Nanobody variants against a TetR family regulator

The starting design was a 123-residue nanobody (VHH) set against a largely helical surface of its target, a TetR family transcriptional regulator from Actinomycetota. All structures and changes in binding given here were computed, not measured.

Target sequence: MADGYHHGNLRAAVLEKAAEVIGREGPHALSLRSLAVGLGVSHTAPRHHFGSREGVLNALATEGFRELADRLRAGRESGGDFLDTGVEYVRFATDRPAHFDVMFTPGLLSADDEELNAARTAAFDELRTGVGSLAEEGREVEDAAAALVAGWSIVHGVATLALTGNLDRSGLRSLFEDGDLLAITRRSAGLLFGPRTPGSSGGDRIPESGSPRPE

Starting nanobody, numbered sequentially along the chain: EVQLVESGGGLVKPGGSLRLSCAASGFRFRFYSMAWFRQAPGKEREFVSAIRPVFSTEYARSVKGRFTISRDNAKNSLYLQMNSLRAEDTAVYYCAAGLGPEPYRDGDNYSYWGQGTLVTVSS

Predicted starting complex, target first:
Amino acid sequence: MADGYHHGNLRAAVLEKAAEVIGREGPHALSLRSLAVGLGVSHTAPRHHFGSREGVLNALATEGFRELADRLRAGRESGGDFLDTGVEYVRFATDRPAHFDVMFTPGLLSADDEELNAARTAAFDELRTGVGSLAEEGREVEDAAAALVAGWSIVHGVATLALTGNLDRSGLRSLFEDGDLLAITRRSAGLLFGPRTPGSSGGDRIPESGSPRPE
Amino acid sequence: EVQLVESGGGLVKPGGSLRLSCAASGFRFRFYSMAWFRQAPGKEREFVSAIRPVFSTEYARSVKGRFTISRDNAKNSLYLQMNSLRAEDTAVYYCAAGLGPEPYRDGDNYSYWGQGTLVTVSS
């Protein structure tokens, strides 16, 4: 057994340890010193790679946005529909809760980090591509911007309610037989973006003769 | 400090039931996959059941249909309802926590462990 962490990829090891600390206690518990102690390395080694605590958080968020983008793209390229994209967003949030927490917590991150901003843009571009695919699924989308905001709001809301504990505390999770968050996500997003039932379209209804609707 | 404290073990006759609990503290419980493992005397530790943050569950084949894992995120607690107990269920039962511990059956992927609670099934 080595005297500490193996000398492989120290940058990756620091990020993995940071995610562990944040998952356990939240981002306030993170310090370069505690990361070095936890890895059994020099106190200066994390500073050399990341510069600061904020540098570690920026790198962790960058890693998160890149993984999210990759997952959304892979799901779509494997034939997944728009609802599958939404389910994958929530799966990512629960698979990587420490990353998700940092990615979407105002004030933890640098506004001008070029690598982080590029990763964030790439992830949102994959969400936009998902909305664009609705036409290929036979769904007419007249307001693409509104569809994007609505779709993101639903999946981000479900993820956030789950990760804050509020979905459980409200009792809403128990309204679903198994409490399965991915099923909850699909059913909730499906109210707006799922297959339409016959006769549900406003344009398909023909009023009965002699029965005018009052205005 | 992370703590996982199991309780609810004891002596029970074959066909009986027990409910195990695991009280968790010192970490953000709702982020973690939780699992039960067991170790019979003279045997290797083996997987019993896991429950993810999304509440999907997994069971060892030998316990499926008899055991039910559940979690209460508001109370930071994990449970195992054990029904139709058999002599071969005799073991020390351990609570474990992991942050994305894929594959979930592999105990090496879990970061935190309790000290265990003894379940004895004998006539």

In CDR1, F27, R28, F31 and Y32 gathered around target G23 and R24, while R30 reached target L163. CDR2 placed V54 and F55 against a patch including target T94, R173 and L181. In CDR3, L99 rested on target P97 and Y112 hydrogen-bonded to target R24. This design was the first reference, the best so far, from which candidates were made and against which they were compared.

The predicted annotation for R28I/L99K was strongly affinity-reducing. R28 had hydrogen-bonded to the backbone of target I22 and formed a salt bridge with target D101, neither of which an isoleucine side chain can do. Lysine added a charge where L99 had met target P97. The candidate could not be placed reliably, and the two effects could not be separated.

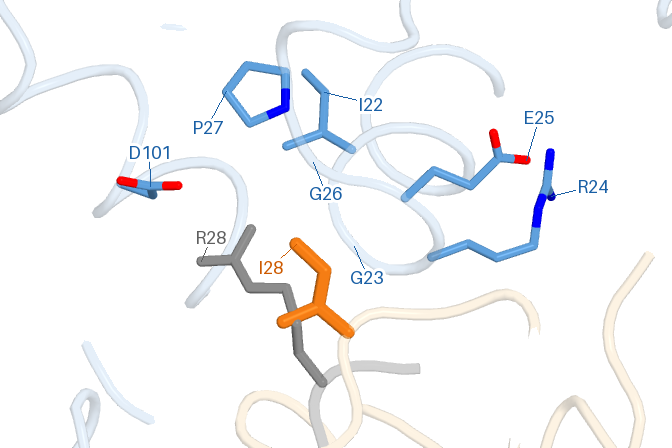
R28I near target I22 to P27 and D101, with the old side chain gray, the new one orange and target residues blue. These views use one predicted model apiece and draw its polar contacts as dashes; the text goes by what most predictions agree on, which may be fewer bonds.

Modelled binding by the R30K/F55V variant trailed far behind that of the reference, with no dependable pose. R30 had hydrogen-bonded to the backbone of target L163, and F55 had lain against target R173 and G179. Losing the guanidinium group, the ring or both may have been responsible.

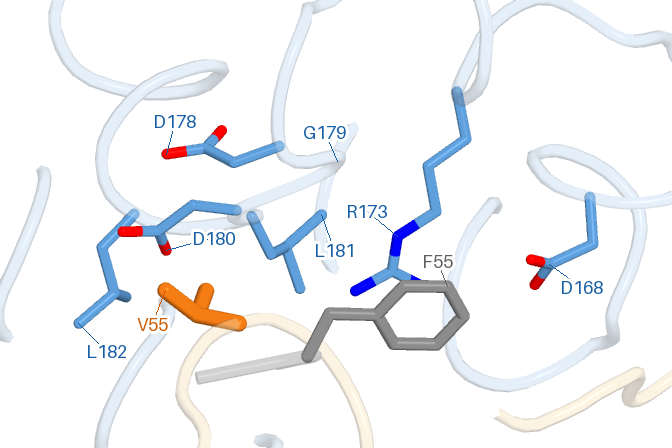
F55V, overlaid on the earlier pose, near target R173, G179 and L181.

Following V54S/Y112F, predicted binding was greatly enhanced. In CDR2, S54 kept valine's contact with target T94 and its backbone pairing with L181, lost the packing on L181 and L182, and gained a backbone hydrogen bond to target R173. F112, lacking the hydroxyl, only grazed target R24. The new bond was a plausible cause, though neither mutation was tested alone. Both were carried into the new reference.

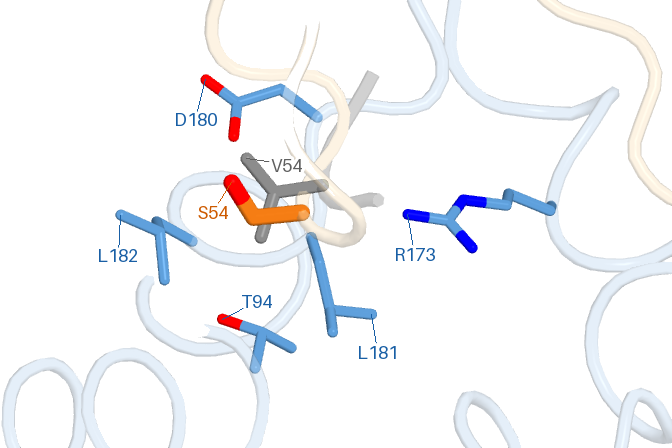
V54S beside target T94, R173, L181 and L182.

With R28N/E102K, computed binding went down. The short N28 hydrogen-bonded to the backbone of target G23 but gave up arginine's links to target I22 and D101, and binder Y32 lost its hold on target G23 and R24. In CDR3, position 102 traded a salt bridge with target R96 for one with E16, which apparently did not compensate.

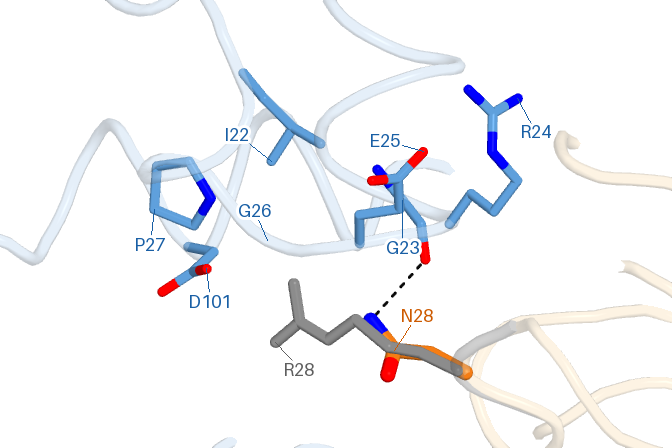
R28N beside target I22, G23, R24 and D101.

Swapping in F27W/R30Y gave a weaker predicted binder. W27 still lay against target R24, and Y30 still covered target L163 to G165, but the hydrogen bond to the L163 backbone was gone. Binder R28 and Y32 also each lost a contact with target R24, suggesting that the bulkier rings unsettled CDR1.

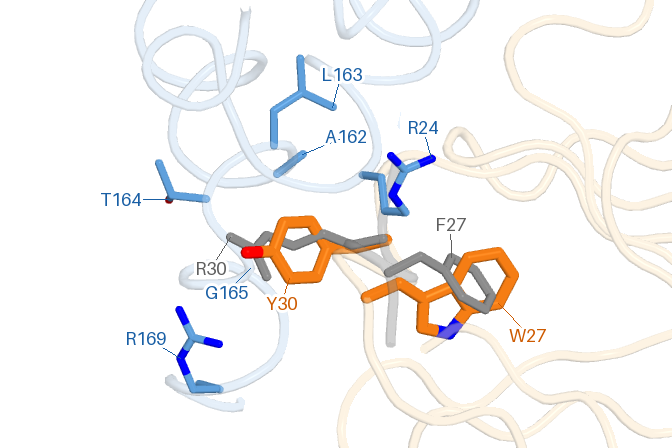
R30Y and F27W with target R24, A162 to G165 and R169.

For G26D/F31Q, the computed annotation was strongly affinity-reducing, and no trustworthy pose emerged. Binder G26 had only brushed target R24, whereas F31 had sat against target P97 and L163. A polar amide probably suited that nonpolar pair poorly, although replacing the flexible glycine could also have strained CDR1.

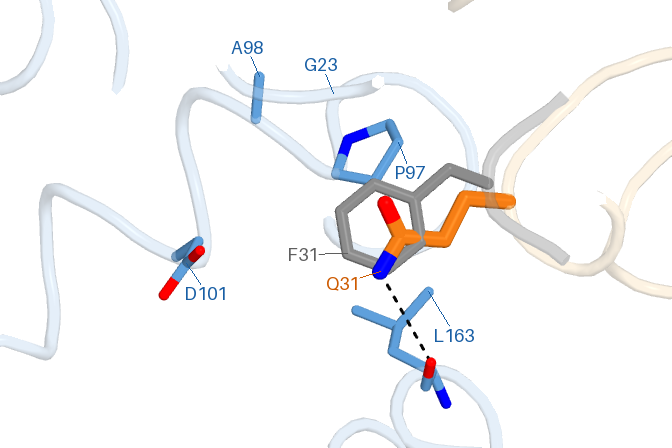
F31Q among target G23, P97, A98, D101 and L163.

Binding by the R28Q/R30K variant was predicted to fall far short of the reference, and its placement was uncertain. Neutral glutamine could not keep the salt bridge to target D101. Lysine preserved the charge at position 30, but perhaps not the geometry of the hydrogen bond to target L163.

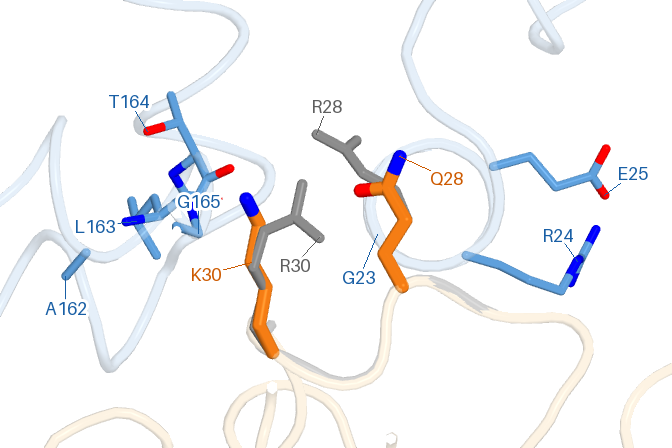
R28Q and R30K, overlaid on the earlier pose, with target G23 to E25 and A162 to G165.

Following P53G, expected binding was sharply reduced, and the complex could not be modelled with confidence. The backbone of P53, in CDR2, had hydrogen-bonded to target R173. Glycine has the same backbone carbonyl but much more freedom, so the likely cost was a looser loop.

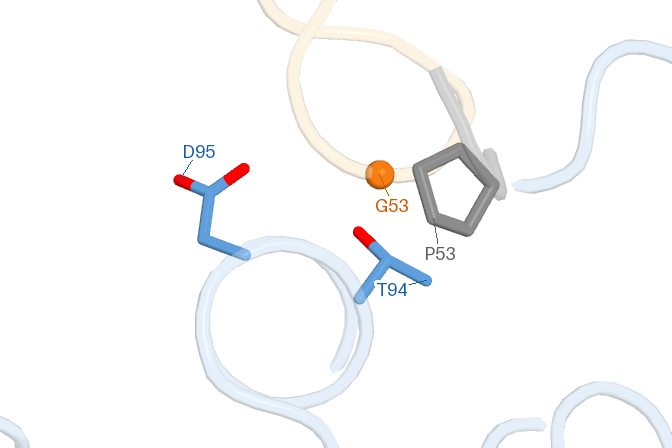
P53G beside target T94 and D95.

What happened with Y32K was that predicted binding dropped steeply, leaving no reliable pose. The tyrosine in CDR1 had leaned on target G23 and R24 and hydrogen-bonded to the R24 backbone. Lysine removed the ring and brought a positive charge near that arginine, and either could have hurt.

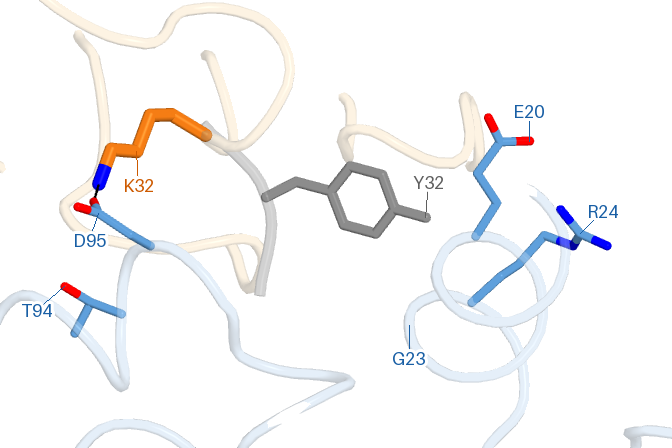
Y32K near target E20, G23 and R24.

With R28K/F31Q swapped in, the nanobody ended up a far weaker binder in the prediction, without a settled pose. Lysine kept the charge that had paired with target D101 but lacked arginine's broad hydrogen-bonding head. Glutamine again removed the ring from target P97 and L163, so the candidate did not show whether K28 alone would be tolerated.

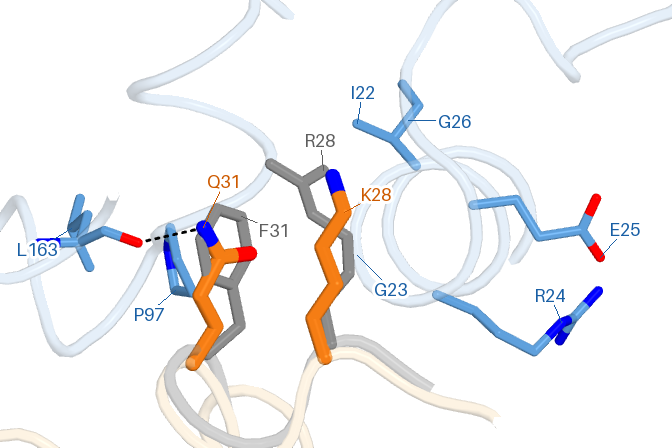
R28K and F31Q with target I22 to G26, P97 and L163.

The predicted annotation for R30S was affinity-enhancing. Serine kept the hydrogen bond to the backbone of target L163 while shedding arginine's packing on L163 to G165. Binder F31 gained contact with target A98, the backbone bond of R28 moved from target R24 to G23, and Y32 stopped packing against R24. A small, neutral donor seemed to let CDR1 settle better. This candidate became the reference.

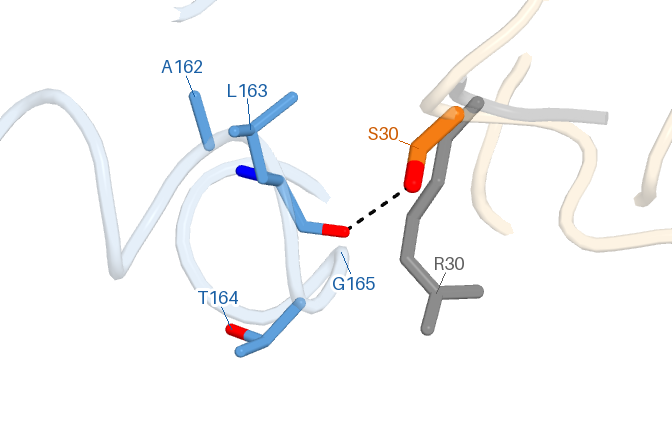
R30S beside target A162 to G165.

Computed binding by the G98L/F112Y variant resembled that of the reference, which was retained. Position 98 in CDR3 made no lasting target contact as either residue, and Y112 only skimmed target R24, where F112 had packed. Binder P101 gained contacts with target D95 and R96, perhaps offsetting those lost by S54 with target T94 and by L99 with target G23. The tie hinted that V54S had driven the earlier gain.

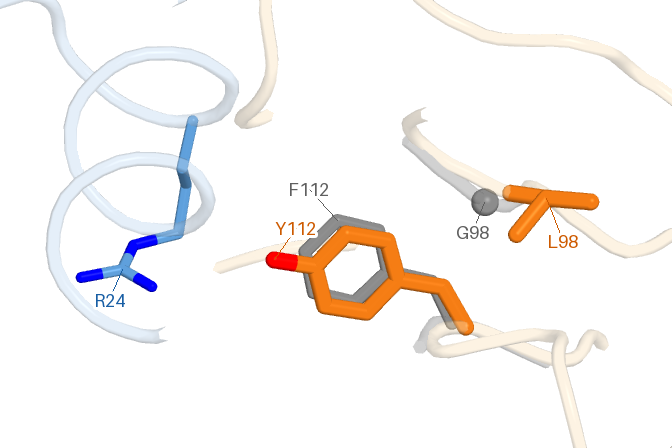
F112Y and G98L with target R24.

Following F27W/S30L, modelled binding was greatly reduced, and no credible pose was found. Leucine had no side-chain donor for the backbone of target L163, and tryptophan enlarged the ring that had rested on target R24. Both W27 candidates also gave up the bond from position 30, so tryptophan's own effect remained unknown.

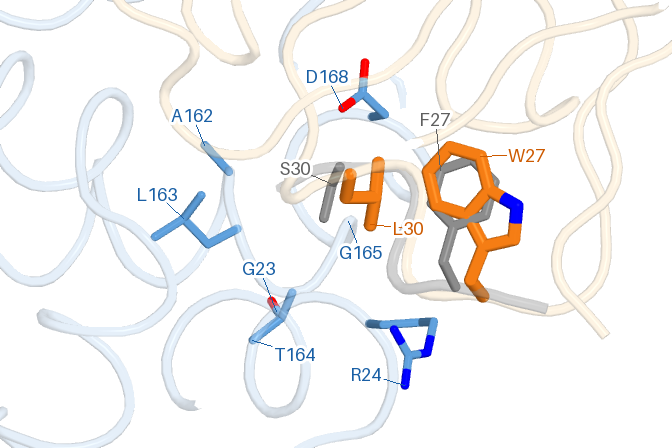
S30L and F27W with target G23, R24 and A162 to G165.

With S30Q/P53S, predicted binding stayed about level, and the reference was kept. Q30 preserved the hydrogen bond to target L163 and packed against it, suggesting that a neutral donor mattered more than small size. S53 made only glancing contacts where proline had engaged target T94 and R173, and binder S54 lost its bond to R173. The contacts did not explain why these losses cost so little.

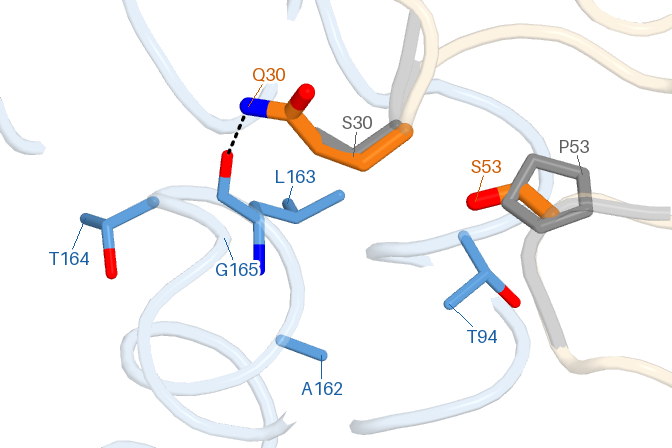
S30Q and P53S with target T94 and A162 to G165.

Swapping in S54H/Y104T produced a stronger predicted binder. H54 kept the backbone pairing with target L181, added a hydrogen bond to T94 and packed against L181 and L182, as suits a ring with polar edges. Target R173 now bonded to the backbone of framework R71 instead of binder positions 53 and 54, and F55 gained contact with target L181. Position 104 in CDR3 had no stable contact before or after, making histidine the likelier, though unproven, cause. Both mutations entered the reference.

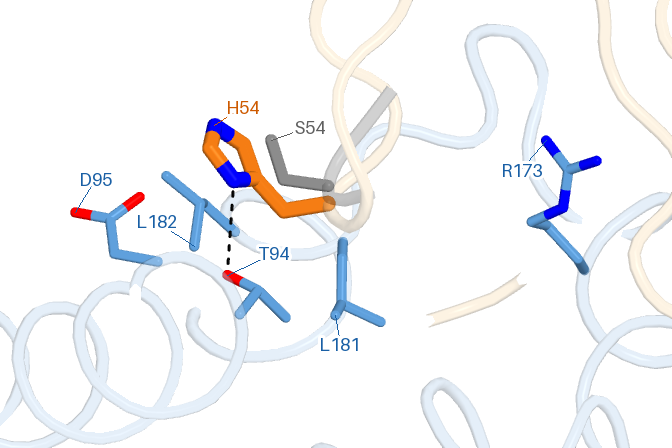
S54H among target T94, D95, R173, L181 and L182.

For S30M, the computed annotation was affinity-reducing. Methionine still touched target L163 but lost the hydrogen bond to its backbone, and binder F31 lost contact with target D101. Gains elsewhere, such as L99 against target P97, evidently fell short. This single mutation gave the clearest support for a donor at position 30.

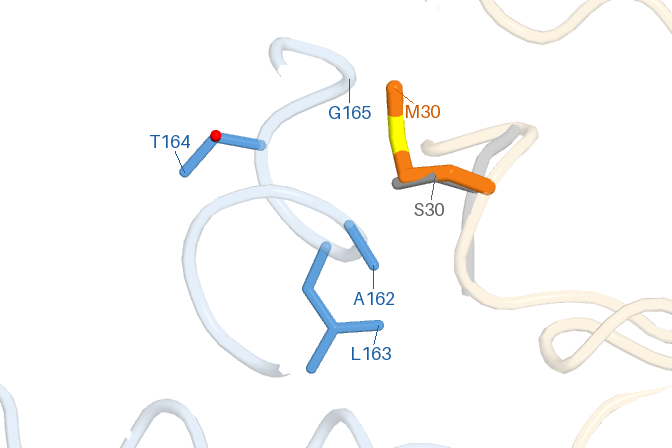
S30M beside target A162 to G165.

Predicted binding by the R28N/S30R variant lagged far behind that of the reference, with no well-defined pose. The candidate removed the salt bridge to target D101 and reversed the favorable serine mutation beside target L163, so both changes probably contributed.

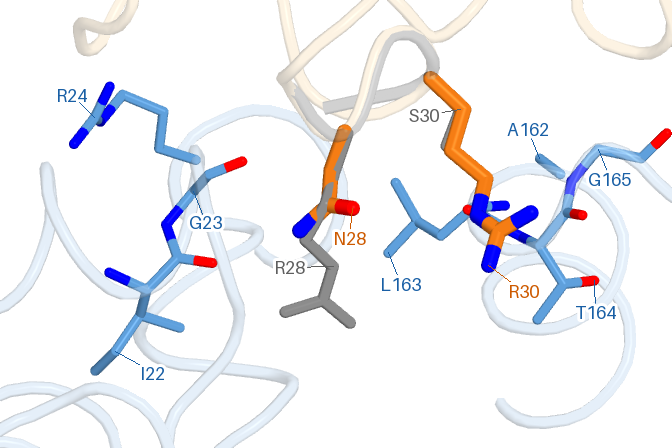
R28N and S30R, overlaid on the earlier pose, with target I22 to R24 and A162 to G165.

The best design overall was the S54H/Y104T candidate, which differed from the start by R30S/V54H/Y104T/Y112F. Its interface was modelled with confidence, and its predicted binding was far better than that of the starting design.

Final sequence: EVQLVESGGGLVKPGGSLRLSCAASGFRFSFYSMAWFRQAPGKEREFVSAIRPHFSTEYARSVKGRFTISRDNAKNSLYLQMNSLRAEDTAVYYCAAGLGPEPTRDGDNYSFWGQGTLVTVSS

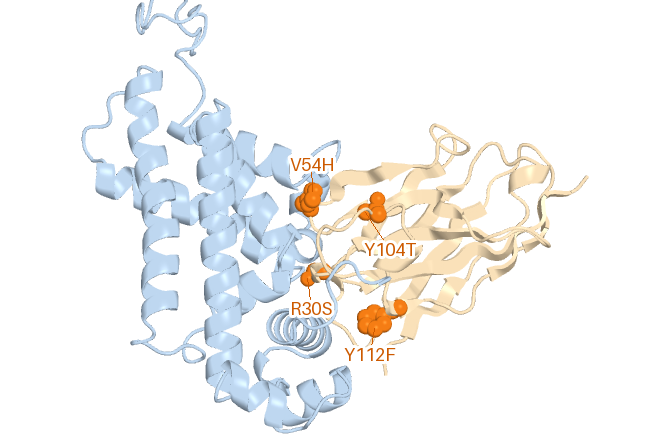
The final complex, with the target pale blue, the binder pale orange and side chains that differ from the start as orange spheres.

The predictions favored an interface carried by CDR1 and CDR2. In CDR1, that meant arginine at 28 to reach target D101 and the I22 backbone, with aromatic residues at 27, 31 and 32 over target G23, R24, P97 and L163, although of these four only Y32 was mutated alone. Position 30 did best with a neutral hydrogen-bond donor, such as serine, for the backbone of target L163. In CDR2, the preferred arrangement was proline at 53 (serine was tolerated alongside Q30), histidine at 54 between target T94 and L181, and phenylalanine retained at 55 against target R173.

The predictions disfavored a nonpolar side chain or arginine at 30, lysine at 32 and glycine at 53, along with every candidate that replaced R28 or F31. CDR3 positions 98, 104 and 112 appeared to leave more room for change.